The target is a VapC family toxin from Paenibacillus, part of a type II toxin-antitoxin system. The site is mostly helical, taking in target residues between V16 and E32 and between D63 and I68, along with the loop residues G19 and Q34.

Target sequence: MSRNKVVIDTNIWLYVVAGVPSAVRYLTQLLEQQETDMYYSAVTYIEIYSYSNLDNEKRRVFDQLLSIGKIVEVNEQISRVAADLRAARKKETDKNLKLADACVAATALIQSAVLITNDIDDFKNIEQLKCLNPIDPTELNG

Starting nanobody: QVQLVESGGGLVQAEGSLRLSCLVSGDNSNFLIMGWYRQAPGKQREFVARIFGETLAFYADSVRGRFTISKDNSKKTLYLQMGSLQPEDTAVYYCRLLGRRSYWGQGTQVTVSS

Structure prediction before any mutation:
């Protein structure tokens, strides 16, 4: 019996650490049910650890938090899907699908996982990609 | 191996207070998310309180304002401060560690007399 699978995007991890109640509630609900495997892309790791004056306390929290999920490398198969997604978006809309988003979407497609993100619009019109936004937008007033 | 050991339960009069403790022992794996649950005789186990890190707490409506969850990561200990106790708070209280794997303690009895 296969378990449910989710790929968790960068913004969700950041909202959990920031204490956004809906993000924390979503994550803890998955953990309580024990029916879902949680993944994140290596590019999500890069985004979290590369762009701030992360002090040692926040770094430790992210280390603990990300250990709940499993990192997925950007291998050749994911790279091919990500490239195809970027080319299709550019051809169809003349807009760029960001490299990190393409990798995250490709990871979700290859894993047959639901992509969990607050940025659903960035991923619209990607065939077969399932997305879920767990965030209550009223909680982002901050 | 992770083990959770609750303590601090007992008999207390209505409107009284108790403080429960839960010591986490074994592997120093992730204990970022912990909580308290309770089970009254003949009822299903229910959520009481949960804490993320050391500061972000969530409570069941029935205990909000009366109970306070806290955690001391340096001592690997989770706490539940229970105030204004009522007979309906009588239950076995369980500590839980939420992670990739979930762990439960054996429970500690709290009995509130009227």
């Amino acid at each position: 019996m296969s378990r449910n699978k989710v790929v968790i995007d960068t913004n969700i991890w950041l909202y959990v650490v920031a204490g956004v109640p809906s993000a924390v509630r979503y994550l803890t609900q998955l953990l309580e049910q024990q029916e879902t495997d949680m993944y994140y892309s290596a590019v999500t790791y890069i985004e979290i650890y590369s762009y701030s004056n992360l002090d040692n306390e926040k770094r430790r929290v992210f280390d603990q938090l990300l250990s709940i999920g499993k990192i997925v490398e950007v291998n050749e198969q994911i790279s091919r899907v990500a490239a195809d997604l970027r080319a299709a978006r550019k051809k169809e809309t003349d807009k760029n699908l960001k490299l990190a988003d393409a990798c995250v979407a490709a990871t979700a497609l290859i894993q047959s996982a639901v992509l969990i993100t607050n940025d659903i619009d960035d991923f619209k019109n990607i065939e077969q990609l399932k997305c879920l936004n767990p965030i209550d937008p009223t909680e982002l007033n901050g | 191996q992770v083990q959770l050991v609750e303590s601090g339960g007992g008999l207390v009069q209505a409107e009284g207070s108790l403080r429960l403790s839960c010591l986490v022992s074994g592997d120093n794996s992730n204990f970022l998310i912990m909580g308290w649950y309770r089970q009254a005789p003949g009822k299903q186990r229910e959520f009481v309180a949960r804490i993320f890190g050391e500061t972000l707490a969530f409570y069941a409506d029935s205990v909000r304002g009366r109970f306070t969850i806290s955690k001391d990561n340096s001592k690997k200990t989770l706490y539940l401060q229970m105030g204004s106790l009522q007979p309906e708070d009588t239950a076995v209280y369980y500590c839980r560690l939420l992670g990739r794997r979930s762990y439960w303690g054996q429970g500690t009895q709290v009995t509130v007399s009227s």

Residues are numbered sequentially along each chain, not by an antibody scheme. All structures and binding changes here are computed predictions, not laboratory observations. Every substitution is in the binder, and each variant is made from and compared with the best design so far.

## Variant 1

What do R to Y at position 50 and R to E at position 100 do?

Result: The variant is predicted to bind worse and is dropped. In the starting design, binder R50 forms a salt bridge with target E32, and binder R100 hydrogen-bonds to the backbone of target S67, I68 and G69. Losing these may matter, but the variant's pose is too uncertain to tell.

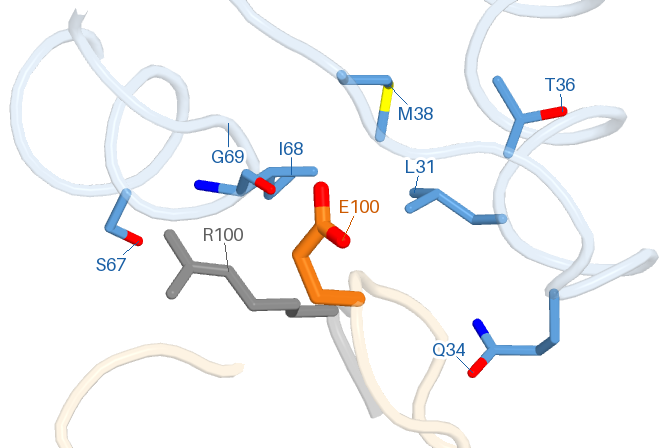
R to E at position 100, laid onto the earlier pose near target S67, I68 and G69, with the old side chain gray, the new one orange and target residues blue. In every panel, a dashed line is a polar contact in that particular model; only those that persist from model to model count as bonds in the text.

## Variant 2

How does F to Y at position 58 fare with S to N at position 102?

Result: The modelled interaction gets stronger, and both are kept. Binder Y58 still rests on target V24 but loses target P21. In CDR3, N102 keeps serine's contact with target Q34 and adds a hydrogen bond to the target L31 backbone, a plausible source of the gain.

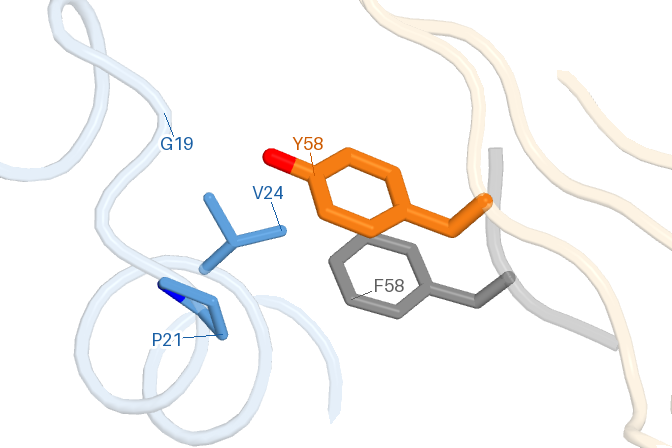
F to Y at position 58, beside target G19, P21 and V24.

## Variant 3

What about F to I at position 31 and Y back to F at position 58?

Result: This pair outperforms in silico and is carried forward. Either residue at position 31 only grazes target Q64. Binder F58 covers target G19 and P21 as well as V24, suggesting that this nonpolar patch suits a ring without a hydroxyl. Binder N102 also gains a hydrogen bond to target Q34.

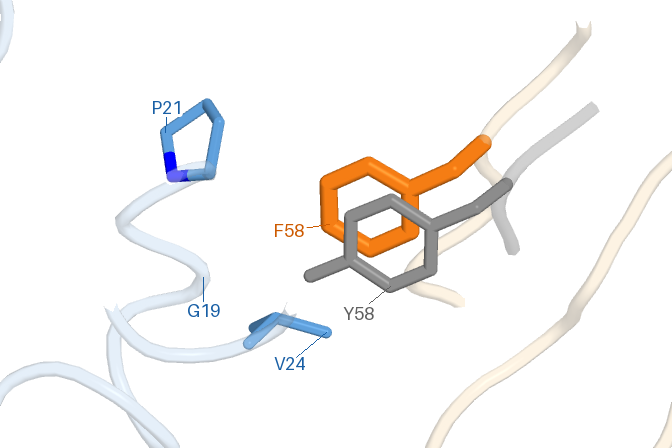
Y to F at position 58, beside target G19, P21 and V24.

## Variant 4

What follows from E to L at position 54 and G to S at position 99?

Result: The modelled interaction gets weaker, so neither stays. Leucine removes a like charge near target E57 but makes no lasting contact, and serine, like glycine, only brushes target L31 and Q34. The loss of binder N102's hydrogen bond to target Q34 may contribute.

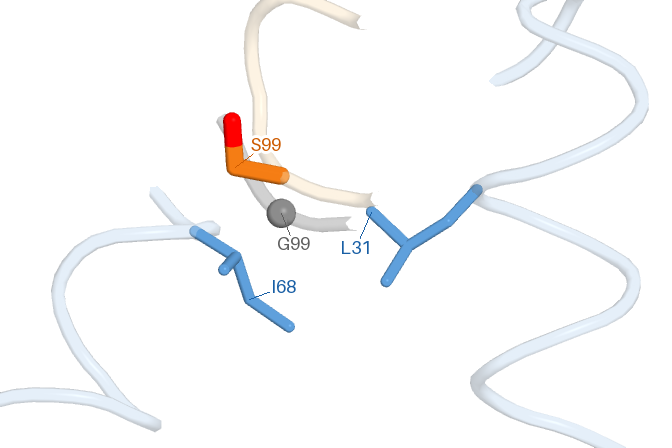
G to S at position 99, near target L31 and I68.

## Variant 5

How do L to F at position 32 and L to R at position 56 compare?

Result: Predicted binding is about the same, and neither is adopted. Binder F32 gives up target I68 while reaching V16, L27 and V61. Binder R56 adds a hydrogen bond to the target A18 backbone. These extra contacts bring no net benefit.

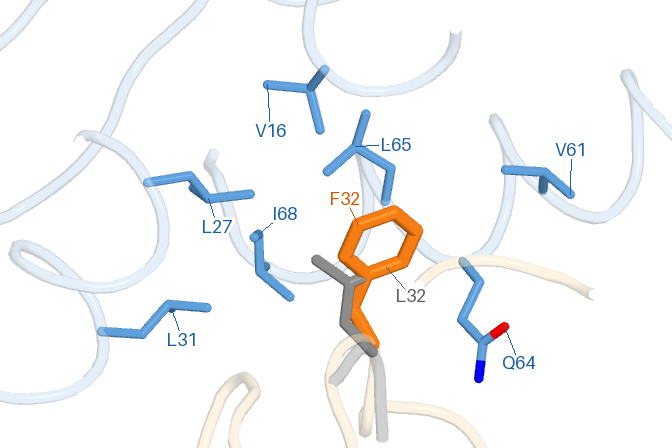
L to F at position 32, among target V16, L27, V61, Q64, L65 and I68.

## Variant 6

What happens with I to L at position 33 and N to S at position 102?

Result: The variant is predicted to bind much worse and is discarded. Binder I33 normally sits against target T28 and L31, while serine may be too short for the hydrogen bonds of binder N102. No reliable pose emerges to test either explanation.

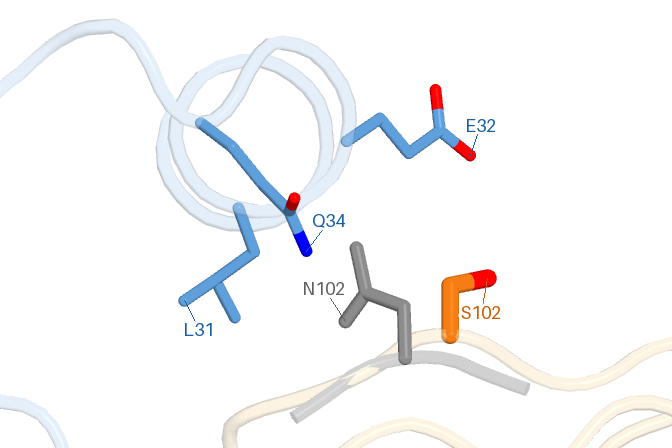
N to S at position 102, near target L31, E32 and Q34.

## Variant 7

What is the effect of R to Y at position 96 and G to F at position 99?

Result: It underperforms badly in silico, and both are rejected. Tyrosine cannot replace binder R96's salt bridge with target E32, and phenylalanine may crowd the CDR3 loop. Both ideas are tentative, since the model cannot place this variant with confidence.

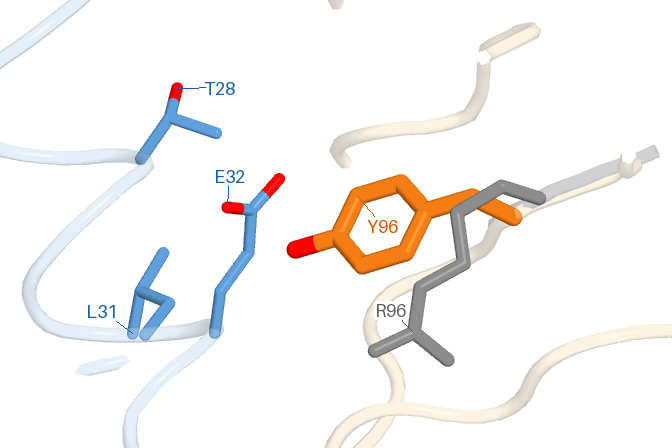
R to Y at position 96, near target T28, L31 and E32.

## Variant 8

What does L to I at position 56 do alone?

Result: The variant is predicted to bind better and becomes the best design so far. Both side chains lie against target G19, so the contacts do not explain the gain. Isoleucine's branch near the backbone might help shape CDR2.

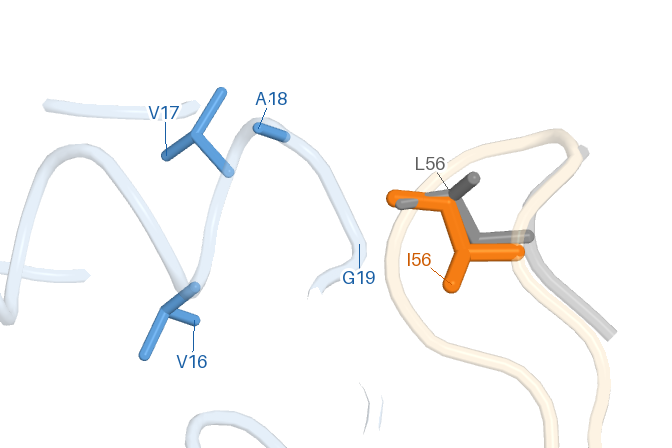
L to I at position 56, beside target V17, A18 and G19.

## Variant 9

How does the design respond to G to D at position 99 and N to R at position 102?

Result: The modelled interaction gets much weaker, and the pair is dropped. Binder D99 lacks the backbone hydrogen bond that glycine now makes to target Q34. Binder R102 still touches target Q34 but loses both of asparagine's hydrogen bonds. Together they seem to loosen CDR3's hold.

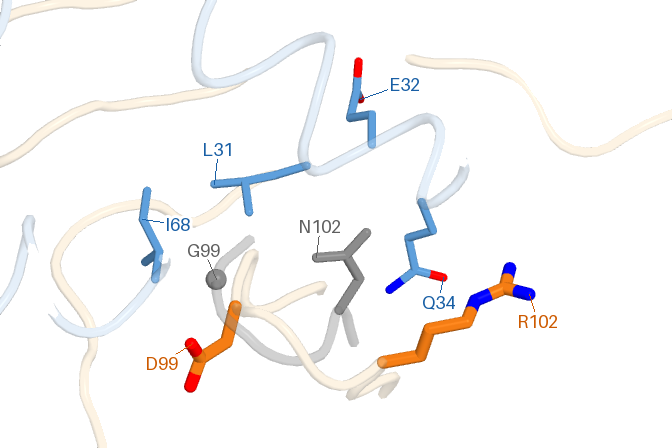
G to D at position 99 and N to R at position 102, near target L31, E32 and Q34.

## Variant 10

What comes of R to G at position 50 and R to Q at position 100?

Result: Binding is predicted to be worse, so both arginines stay. Glutamine preserves the hydrogen bond to the target S67 backbone, but glycine has no side chain to rest on target T28. The salt bridge from binder R96 to target E32 also disappears, hinting that R50 supports nearby contacts.

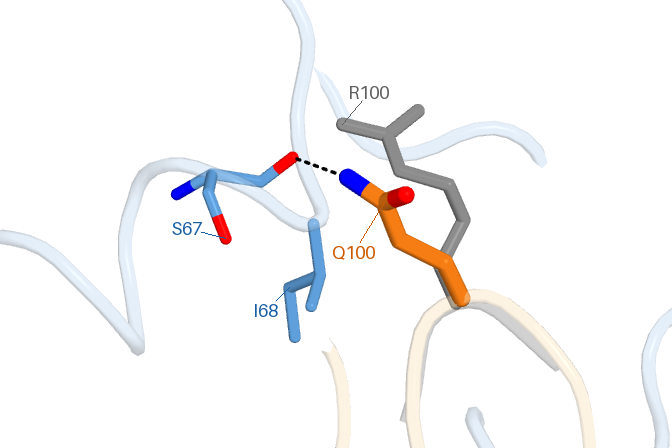
R to Q at position 100, beside target S67 and I68.

## Variant 11

What about F to R at position 58 with L to I at position 98?

Result: This variant underperforms by a wide margin in silico and is set aside. Binder I98 keeps leucine's contacts with target L31 and E32. Binder R58 abandons target P21 and V24 and brings a positive charge near target R25, probably a poor exchange.

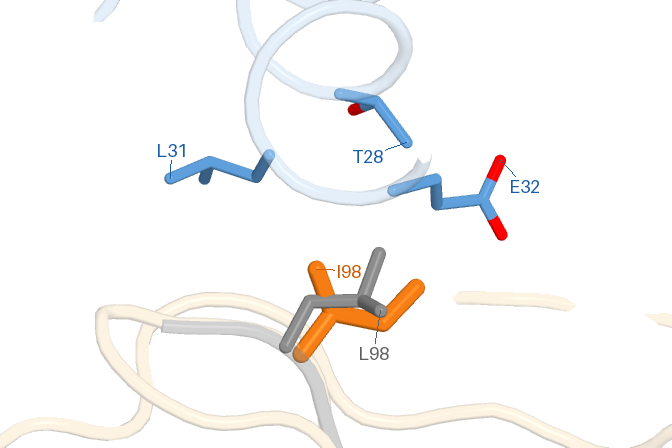
L to I at position 98, beside target T28, L31 and E32.

## Variant 12

How do N to T at position 28 and S to F at position 29 fare?

Result: The modelled interaction gets stronger, and both CDR1 substitutions are kept. Binder T28 gains only a glancing contact with target Q64. Where serine hardly reached the target, binder F29 lies against target D63 and Q64 and forms a backbone hydrogen bond to Q64, making it the likelier contributor.

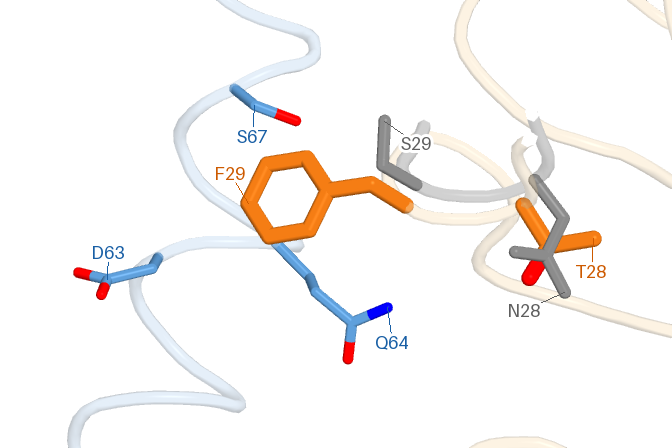
N to T at position 28 and S to F at position 29, near target D63, Q64 and S67.

## Variant 13

What does N to S at position 102 do by itself?

Result: It is predicted to bind far worse, so asparagine stays. Serine still touches target Q34 but hydrogen-bonds to neither it nor the target L31 backbone, and a regained salt bridge between binder R50 and target E32 does not compensate. Asparagine's amide appears to have the right reach for both bonds.

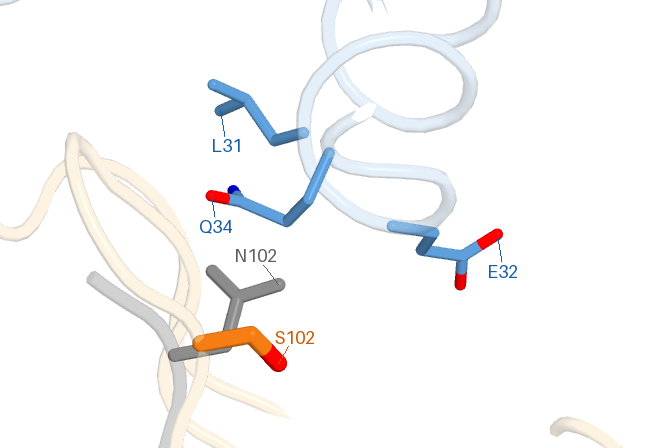
N to S at position 102, beside target L31, E32 and Q34.

## Variant 14

What follows from F to I at position 52 and R to Y at position 100?

Result: The pair underperforms in silico and is dropped. The smaller binder I52 keeps target V24 but loses V16. Binder Y100 only skims target I68 and lacks arginine's hydrogen bond to target S67. Either loss could matter.

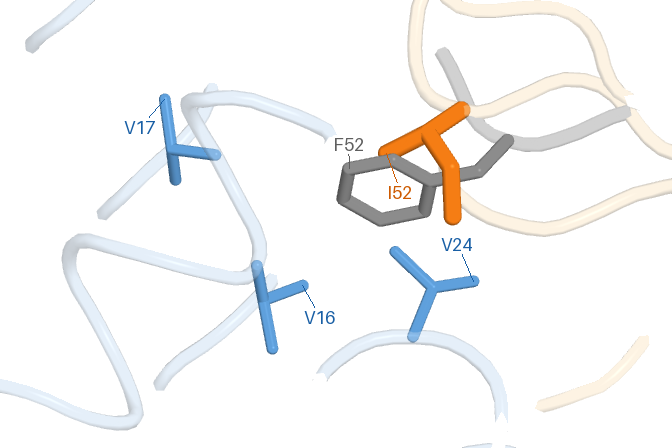
F to I at position 52, near target V16, V17 and V24.

## Variant 15

What happens with F back to S at position 29 and R to L at position 100?

Result: The modelled interaction weakens, and neither is retained. Serine gives up the ring's packing on target D63 and Q64, along with the backbone hydrogen bond. Binder L100 rests on target I68, but its side chain cannot hydrogen-bond to target S67.

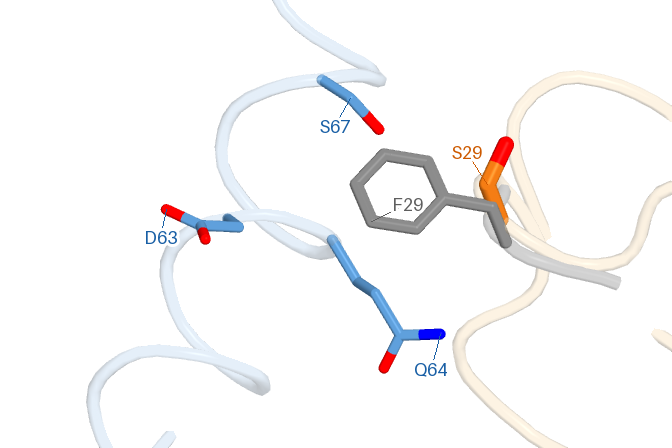
F to S at position 29, near target D63, Q64 and S67.

## Variant 16

How does I back to L at position 56 combine with L to V at position 98?

Result: The variant is predicted to bind much worse and is rejected. Binder L56 scarcely reaches target G19, consistent with variant 8's preference for isoleucine. Binder V98 still meets target L31 and E32, but neighboring G99 loses its hydrogen bond to target Q34, perhaps because the loop shifts.

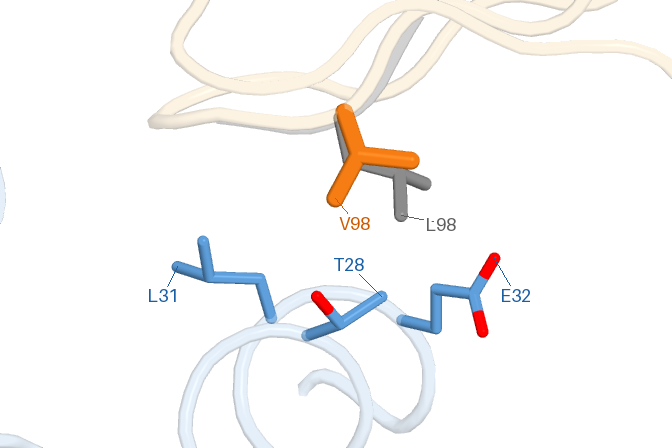
L to V at position 98, beside target T28, L31 and E32.

## Variant 17

What do L to W at position 32 and F to Y at position 58 do?

Result: The modelled interaction gets far weaker, so both are discarded. Binder W32 gains target V61 but loses L31 and I68, and binder F29 loses its contacts, suggesting that the bulky indole displaces CDR1. Binder Y58 again loses target P21.

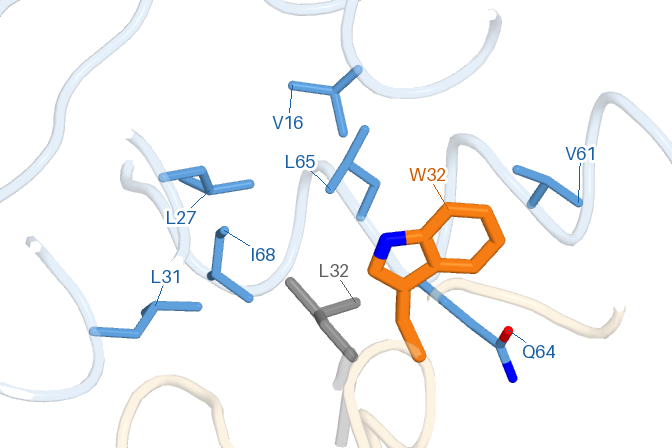
L to W at position 32, among target L31, V61, Q64, L65 and I68.

## What this target wants

The best design overall is variant 12, predicted to bind far better than the start. It carries binder T28, F29, I31, I56 and N102.

Final sequence: QVQLVESGGGLVQAEGSLRLSCLVSGDTFNILIMGWYRQAPGKQREFVARIFGETIAFYADSVRGRFTISKDNSKKTLYLQMGSLQPEDTAVYYCRLLGRRNYWGQGTQVTVSS

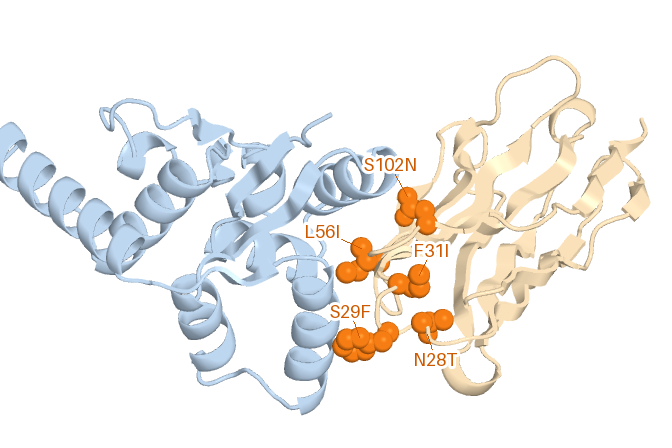
The final complex, with the target pale blue, the binder pale orange and side chains that differ from the start as orange spheres.

The predictions favor nonpolar packing from CDR1 and CDR2. Binder F29 covers target D63 and Q64, binder L32 fits among target L31, L65 and I68, and binder I33 meets target T28. Binder F52, I56 and F58 span the target's V16, G19, P21 and V24 patch.

They also favor well-placed polar groups. Binder N102 bonds to target L31 and Q34, binder R96 and Y37 engage target E32, and binder R100 reaches the target S67 backbone. Keep binder R50 against target T28, L98 against target L31 and E32, and glycine at position 99.

Avoid serine at position 102 and prefer isoleucine to leucine at 56, the two choices tested alone. Paired substitutions also caution against positive charge at 58, tryptophan at 32, isoleucine or valine at 98, any side chain at 99, and removing the interface arginines.